User: The target is a Zf-TFIIB domain-containing protein.

Target sequence: MSMKCPTCKRPVLQKVTLEESLLANRCDKCEGNWIDSEQYWSWLDAHSETLPEKEPEVSFEINDSQKAKLCPQCNRILIKYKVGRGTNFHLDHCSSCNGVWFDKNEWETLKARNLHDEIHCIFTQSWQRQVRQEEIEENLDLIYTQKFGSEDYQELQKIKAWLNDRPQKLALLAYLNDENPYKLSPPANL

Starting minibinder sequence: NSPADWSRAVRMLLRRLGYRSMKATVRYHRGRADGSLSDEELRRVMAEIQDLERQINDTLDAQ

Predicted starting complex, target first:
């Protein structure tokens, strides 16, 4: 099984062991890793414990290649999937053999977040929909911060959270919107 | 809605469905490439893949 690096093209991938029992194929030049689907699932089956997602204690430098890559087993185009969840990189997945390519430090970053046990979820429509929603929300946060200023936006967010917890939310909003709430108006059903 | 909040049963279900989806996908593409599966068999395996992917997405969306 002589496979070439999907990023560097010419180097032959070398067999390595991750996690003491997970066989992978690493490029010595770029330090990316190819994990075959049978190896990943055999390793995962031997590790029945599941751990919740966590915030990492360390961060790694990621140089996520944006170039199109070919599967080192199938020679088909690998599909890029965004990880999201506060990260800014992709995994490259083969739709034919289910193998995955990780650029340097991407596996270690997933492990630091306890996401390395659940990569099969990342390649789903549901996960990718959530990633797109996260990106939309981040962009809107930037827009509102720029529009209102950081301090006013933070105060507005606190007020919004408080209002959402009030059983009288609609009445409170009506009071705030009324220029003179102490002046009586005709009933709406006149 | 994050993996941090998923029950152990949900995590194990997602692993089982993911494993089955991987096996069916590999079988489909190998069977097409080497001609060992008929067109009818390929359609049945593809339907199985699609159903497994639907179940995975439904499970994730329910969280």
């Amino acid at each position: 099984m002589s496979m070439k690096c999907p990023t560097c093209k010419r180097p032959v991938l070398q067999k390595v062991t991750l996690e003491e029992s997970l066989l992978a194929n690493r490029c010595d030049k770029c330090e990316g890793n190819w994990i075959d689907s049978e190896q990943y699932w055999s390793w995962l089956d031997a590790h029945s414990e599941t751990l919740p997602e966590k915030e990492p204690e360390v961060s790694f430098e990621i140089n996520d290649s944006q170039k199109a890559k070919l599967c080192p087993q199938c020679n088909r185009i690998l599909i890029k999937y965004k990880v999201g969840r506060g990260t800014n990189f992709h995994l490259d997945h083969c739709s034919s053999c289910n193998g995955v390519w990780f650029d340097k430090n991407e596996w270690e970053t997933l492990k630091a977040r306890n996401l390395h046990d659940e990569i099969h979820c990342i390649f789903t429509q549901s996960w990718q929909r959530q990633v797109r929603q996260e990106e939309i929300e981040e962009n809107l946060d930037l827009i509102y911060t720029q529009k209102f200023g950081s301090e006013d936006y933070q105060e507005l967010q606190k007020i919004k959270a408080w209002l959402n917890d009030r059983p009288q939310k609609l009445a409170l909003l009506a009071y705030l919107n009324d220029e003179n709430p102490y002046k009586l108006s005709p009933p709406a059903n006149l | 809605n994050s993996p941090a909040d998923w029950s152990r049963a949900v995590r194990m279900l997602l692993r089982r469905l993911g494993y089955r989806s991987m096996k069916a996908t590999v079988r489909y593409h190998r069977g097409r490439a080497d001609g060992s599966l008929s067109d009818e068999e390929l359609r049945r395996v593809m339907a199985e893949i699609q159903d497994l992917e639907r179940q995975i997405n439904d499970t994730l969306d329910a969280q």

Expert: All the structures and binding effects discussed here are computed predictions, not measurements.

User: What does His29Tyr, in the binder's first helix, do?

Expert: Predicted binding is far weaker, so the starting design remains the current lead. Binder His29 rests against target Ser96, while the mutant has no reliable bound pose. The longer tyrosine may not fit where the compact histidine ring does.

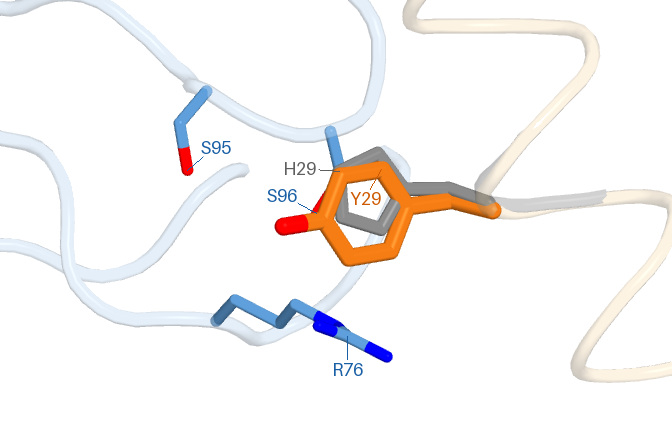
His29Tyr is overlaid on the earlier pose, with the old side chain gray, the new one orange, and target Arg76, Ser95 and Ser96 blue. In every panel, a dashed line is a polar contact in that particular model; the text follows the consensus of the predictions, so the two can differ.

User: What about Leu14Phe, in the same helix?

Expert: It gives a large predicted loss and is not kept. Binder Leu14 lies against target Cys121, but the mutant cannot be placed with confidence. Both side chains are hydrophobic, which suggests that the trouble is the ring's bulk or rigid shape.

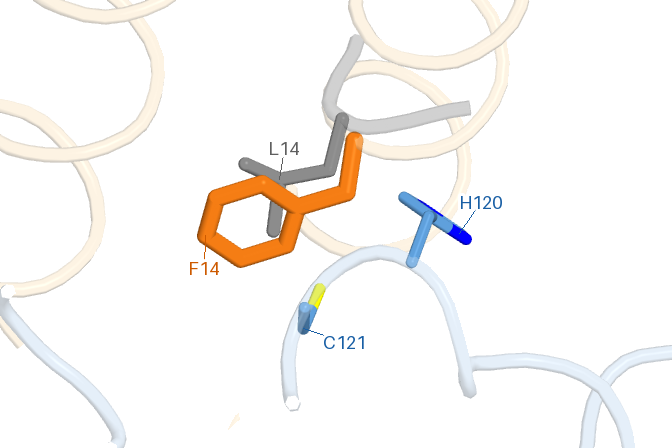
Leu14Phe is shown with target His120 and Cys121.

User: How does Arg32Lys, late in that helix, fare?

Expert: This mutant is expected to be a much weaker binder, and the current lead stays. Binder Arg32 has no steady target partner, and lysine preserves its charge, yet the pose becomes uncertain. The contacts do not explain this.

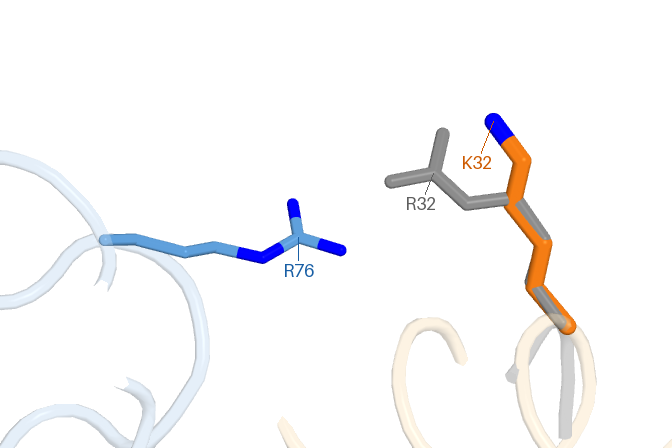
Arg32Lys is overlaid on the earlier pose beside target Arg76.

User: And Ala4Val + Gly18Asn + Ile56Gln, spanning the opening loop and both helices?

Expert: Predicted binding is greatly reduced, so none is carried forward. In the current lead, binder Ala4 grazes target Pro52 and Glu53, Gly18 grazes target Trp41 and His120, and Ile56 just reaches target Thr124. The mutant has no dependable pose. Asparagine might crowd the space that glycine leaves open, but no edit is isolated.

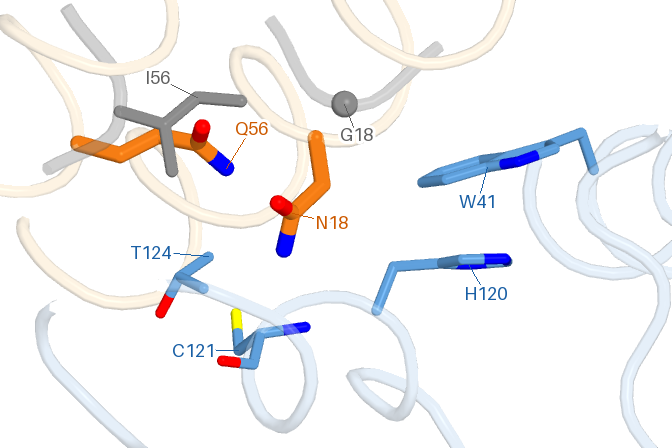
Gly18Asn + Ile56Gln is shown with target Trp41, His120, Cys121 and Thr124.

User: What happens with Arg32Gln?

Expert: The predicted loss is large, and arginine stays. Glutamine removes a charge from a position with no lasting target contact, and the mutant's placement is unresolved. Since lysine also fares poorly, charge alone seems insufficient to explain the preference for arginine.

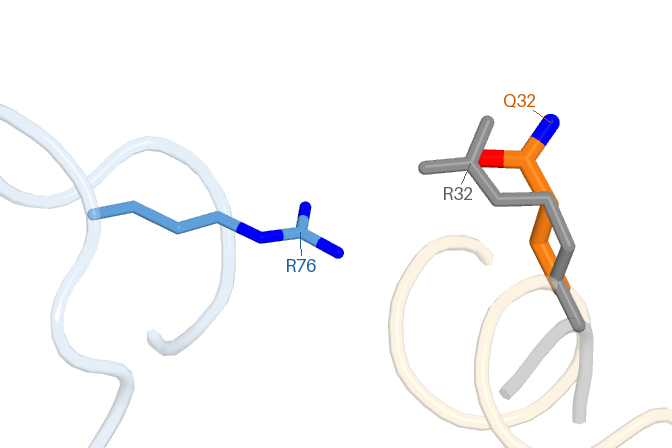
Arg32Gln is shown beside target Arg76.

User: What about Arg8Phe + Met12Leu + Tyr19Ala, all in the first helix?

Expert: Predicted binding is much weaker, and the edits are dropped. Binder Arg8 skims target Ser48, Glu49 and Thr50, Met12 brushes target Ser48, and Tyr19 leans on target Trp41. No convincing pose emerges for the mutant. Losing the aromatic contact is a plausible cause, though the other edits may contribute.

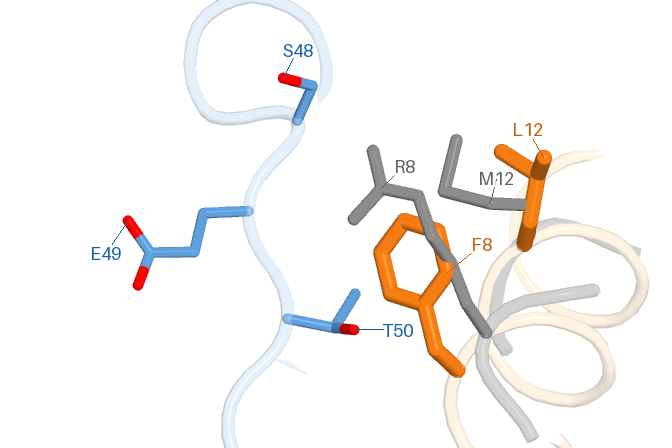
Arg8Phe + Met12Leu is overlaid on the earlier pose near target Ser48, Glu49 and Thr50.

User: What does Pro3Ser do in the opening loop?

Expert: Predicted binding is stronger, and this mutant becomes the current lead. Binder Pro3 sits against target Trp127. Serine instead hydrogen-bonds to target Glu53 and Glu118, and its backbone also bonds to Glu53. Proline has neither a hydroxyl nor a backbone NH to donate, so serine probably suits this acidic patch better. Elsewhere, binder Arg11 gains contact with target Pro52, and binder Arg15 gains a hydrogen bond to the backbone of target Glu49.

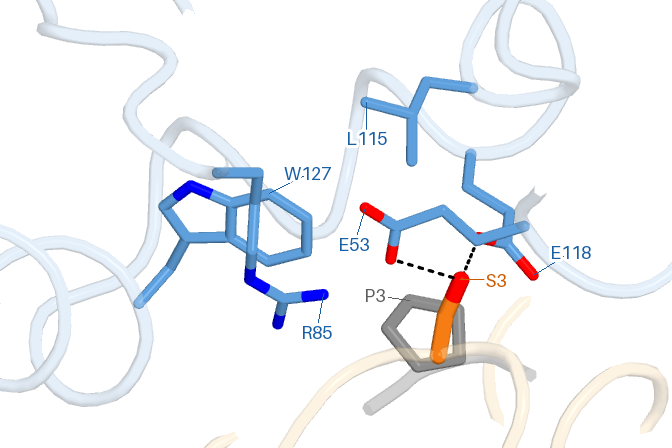
Pro3Ser is shown with target Glu53, Glu118 and Trp127.

User: With Ser3 in place, how does Tyr19Trp compare?

Expert: It is expected to be a far weaker binder, so tyrosine stays. Binder Tyr19 meets target Trp41, whereas the mutant has no trustworthy pose. Being aromatic is apparently not enough here, and the larger double ring may be hard to accommodate.

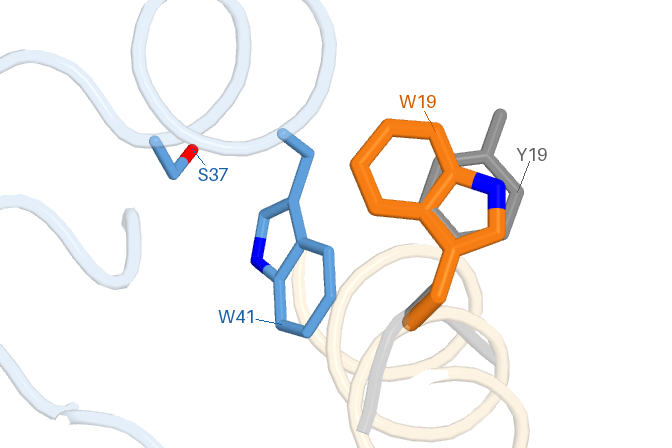
Tyr19Trp is overlaid on the earlier pose near target Ser37 and Trp41.

User: And Ala4Arg + Arg8Gln + Gly18Ser, in the loop and first helix?

Expert: This is a predicted gain, and all three join Ser3 in the current lead. Binder Arg4 keeps alanine's contact with target Glu53 and adds salt bridges to target Glu53 and Glu118, despite lying near the target's positive Arg85. Binder Gln8 hydrogen-bonds to target Thr50, where Arg8 simply rests against it. Binder Ser18 settles against target Trp41 and His120, which glycine hardly reaches.

Elsewhere, binder Arg15 gains contact with target Trp41, and binder Lys23 forms a salt bridge with target Glu38. The recently acquired contacts with target Pro52 and Glu49 disappear, as does a hydrogen bond from the binder's Leu14 backbone to target His120. Better charge pairing and a closer fit may both help, but no single edit can take the credit.

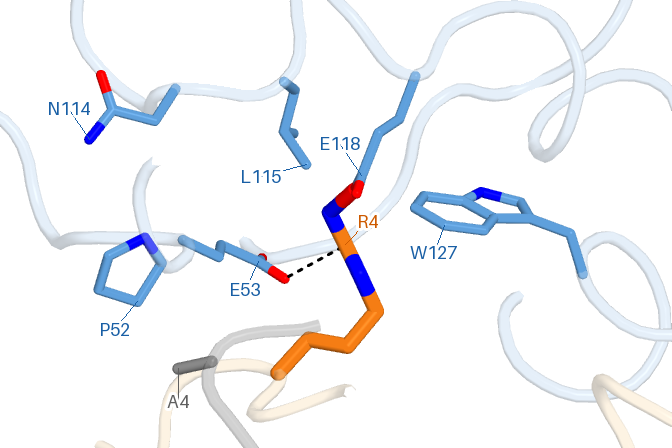
Ala4Arg is shown with target Pro52, Glu53, Glu118 and Trp127.

User: What comes of Ser3Arg + Gln8Arg + Glu48Ile?

Expert: Predicted binding is about the same, so the current lead stands. Binder Arg3 still touches target Glu53 but lacks serine's hydrogen bond to its backbone. Binder Arg8 trades glutamine's bond to target Thr50 for one to the backbone of target Ser48, perhaps an even exchange. Position 48, in the binder's second helix, has no steady target contact either way.

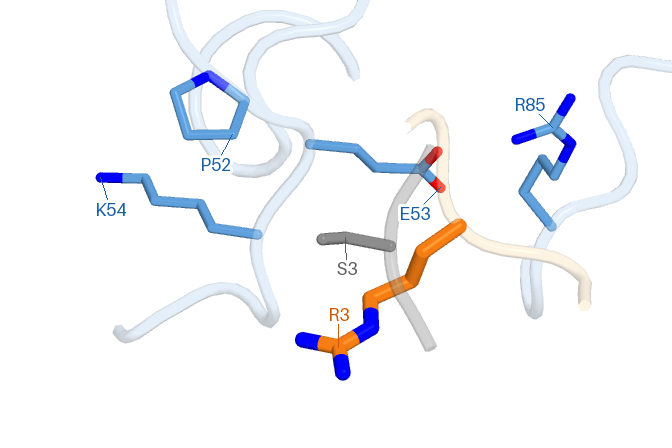
Ser3Arg is shown with target Pro52, Glu53, Lys54 and Arg85.

User: How about Ser3Arg + Asp5Asn + Gln50Glu?

Expert: There is no clear predicted gain or loss, and the edits are not kept. Binder Arg3 gives up serine's contacts with target Glu53 to lie against target Arg85 and Gln130 and form a salt bridge with target Glu134. Repulsion from Arg85 may offset that bridge. Binder Arg4 is no longer close to that positive charge, and binder Gln8 adds a bond to the backbone of target Ser48. Binder positions 5 and 50 have no regular target partners before or after.

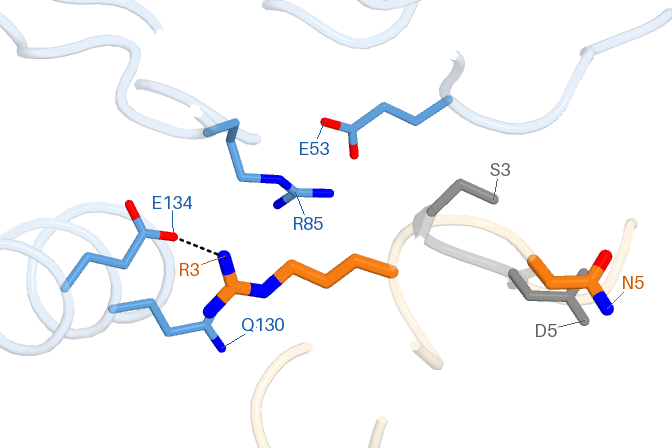
Ser3Arg + Asp5Asn is shown with target Glu53, Arg85, Gln130 and Glu134, with the old binder overlaid on the new pose.

User: What does Ser3Trp + Tyr19Leu + Asn57Ser do?

Expert: Predicted binding is sharply reduced, leaving the current lead in place. The edits alter binder Ser3 at target Glu53, Tyr19 at target Trp41, and second-helix Asn57, which hydrogen-bonds to the backbone of target Gln125 and Ser126. Serine may be too short to replace that asparagine, but with three contact sites changed and no reliable pose, the cause stays open.

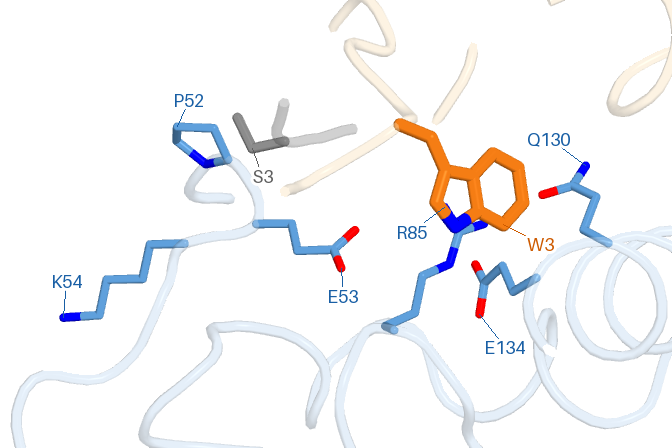
Ser3Trp is overlaid on the earlier pose near target Glu53, Arg85, Gln130 and Glu134.

User: And Ser3Arg + Asp5Asn + Asp34Ser?

Expert: Predicted binding is essentially unchanged, and so the current lead is retained. Binder Arg3 only brushes target Glu53, Glu55 and Arg85, without serine's hydrogen bond. Binder positions 5, in the loop, and 34, in the first helix, make no consistent target contact in either design. This suggests that the Ser3 bond is dispensable in this setting.

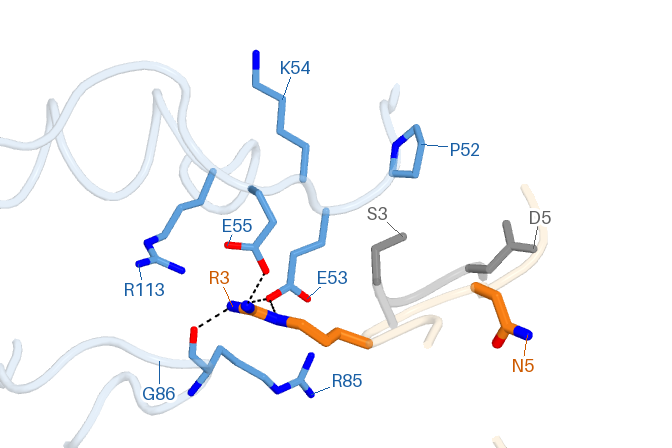
Ser3Arg + Asp5Asn is shown with target Glu53, Glu55 and Arg85.

User: How does Arg4Ala + Arg11His + Val26Leu fare?

Expert: It brings a large predicted loss and is set aside. In the current lead, binder Arg4 pairs with target Glu53 and Glu118. Along the first helix, binder Arg11 also pairs with Glu118 and touches target Thr50, while binder Val26 sits against target Cys97. The mutant cannot be positioned reliably. Alanine and a mostly neutral histidine are unlikely to sustain those salt bridges, although the larger leucine could matter too.

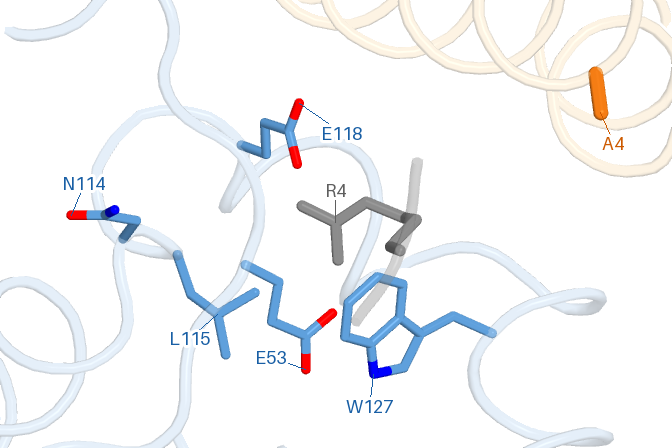
Arg4Ala is overlaid on the earlier pose near target Glu53, Glu118 and Trp127.

User: What about Val26Tyr?

Expert: Predicted binding is weaker, so valine stays. Binder Tyr26 loses valine's contact with target Cys97 and only grazes target Ser96. Binder Gln8 gains a hydrogen bond to the backbone of target Ser48, apparently too little to compensate. This spot seems to suit a compact hydrophobic side chain.

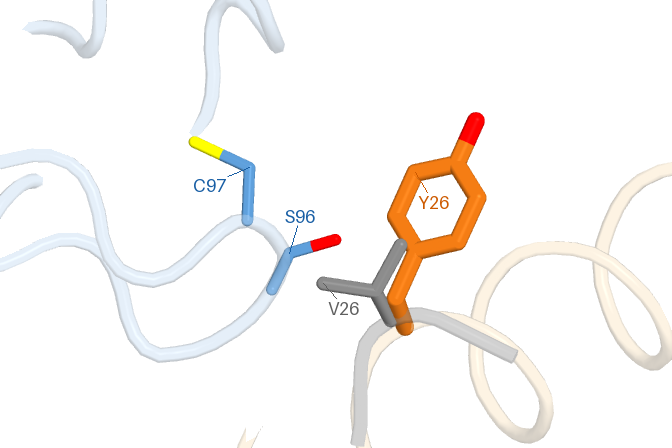
Val26Tyr is shown with target Ser96 and Cys97.

User: What happens with Arg4Lys + Asn57Gly + Asp61Ser?

Expert: The mutant is expected to be a much weaker binder and is not adopted. Besides changing binder Arg4 at the acidic patch, it removes Asn57, with its bonds to the target backbone, and Asp61, which hydrogen-bonds to target Ser126 and forms a salt bridge with target Arg129. Its own pose is uncertain. Shorter side chains may release the second helix, and glycine may destabilize it, but the edits' effects cannot be separated.

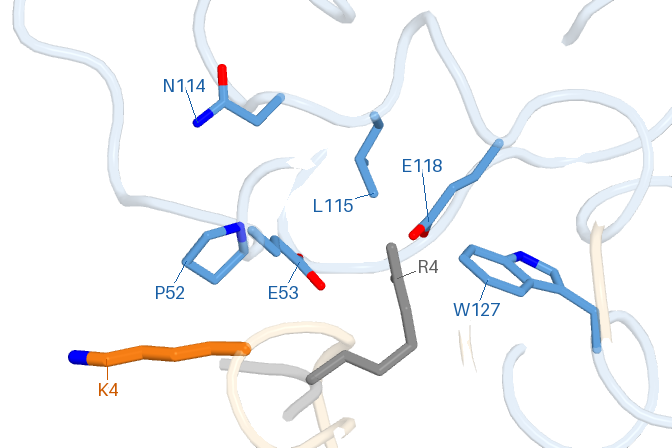
Arg4Lys is shown with target Pro52, Glu53, Glu118 and Trp127.

User: How does Ser18Thr compare?

Expert: Predicted binding is reduced, and serine is kept. Both side chains nestle against target Trp41 and His120, so the contacts alone do not explain the difference. Threonine's extra methyl group may crowd a tight spot, or its branching may suit the helix less well.

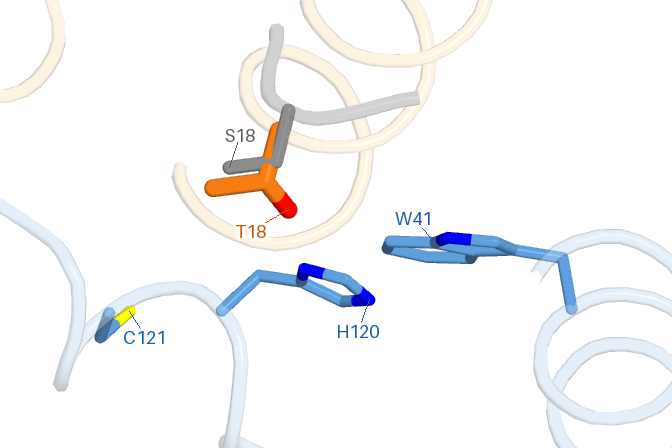
Ser18Thr is shown with target Trp41, His120 and Cys121.

User: And Ser3Arg on its own?

Expert: Predicted binding is about level with the current lead, which keeps Ser3. Binder Arg3 hydrogen-bonds to the backbone of target Glu53, as serine does, though without the same close packing. Arginine's varied contacts across these mutants suggest a tolerant position with no fixed partner.

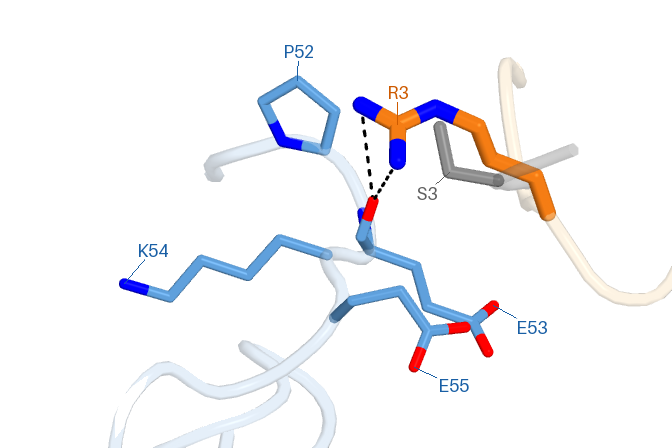
Ser3Arg is shown with target Pro52, Glu53, Lys54 and Glu55.

User: Which design is best overall, and what does this target want from a binder?

Expert: The best carries Pro3Ser + Ala4Arg + Arg8Gln + Gly18Ser. Its predicted binding is far stronger than the starting design's, and its interface is modelled with confidence.

Final sequence: NSSRDWSQAVRMLLRRLSYRSMKATVRYHRGRADGSLSDEELRRVMAEIQDLERQINDTLDAQ

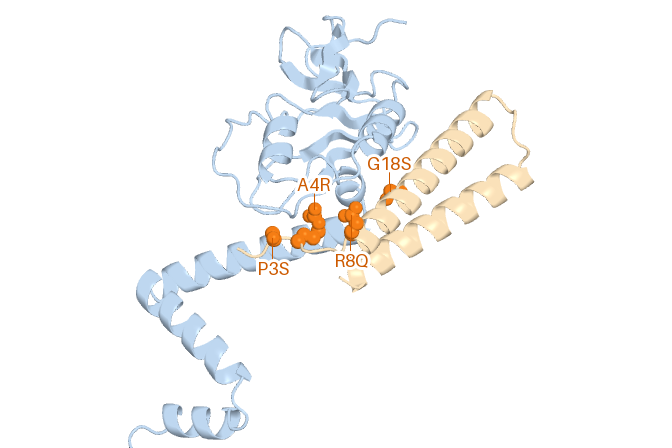
The whole final complex shows the target in pale blue and the binder in pale orange, with side chains that differ from the start as orange spheres.

The predictions favor hydrogen-bond donors and positive charge facing target Glu53 and Glu118, supplied by binder Ser3, Arg4 and Arg11. Arginine serves about as well at position 3. Nearby, binder Gln8 offers an amide to target Thr50, while the long Arg15 lies against target Trp41 and Leu44, bonds to the backbone of target His47 and pairs with target Asp117.

Around target Trp41, they favor a small serine at binder position 18, tyrosine at 19 and the hydrophobic Met22, with Lys23 pairing with target Glu38. The binder's compact Val26 and His29 cover target Cys97 and Ser96. On the second helix, polar Asn57, hydrophobic Leu60 and acidic Asp61 engage the target stretch from Thr124 to Arg129, although their roles are inferred from contacts or combined edits.

The predictions argue against extra bulk at binder positions 14, 18, 19, 26 and 29, and against stripping several salt bridges or hydrogen bonds at once. They also favor keeping binder Arg32, which shows that a residue with no steady target contact is not necessarily free to change.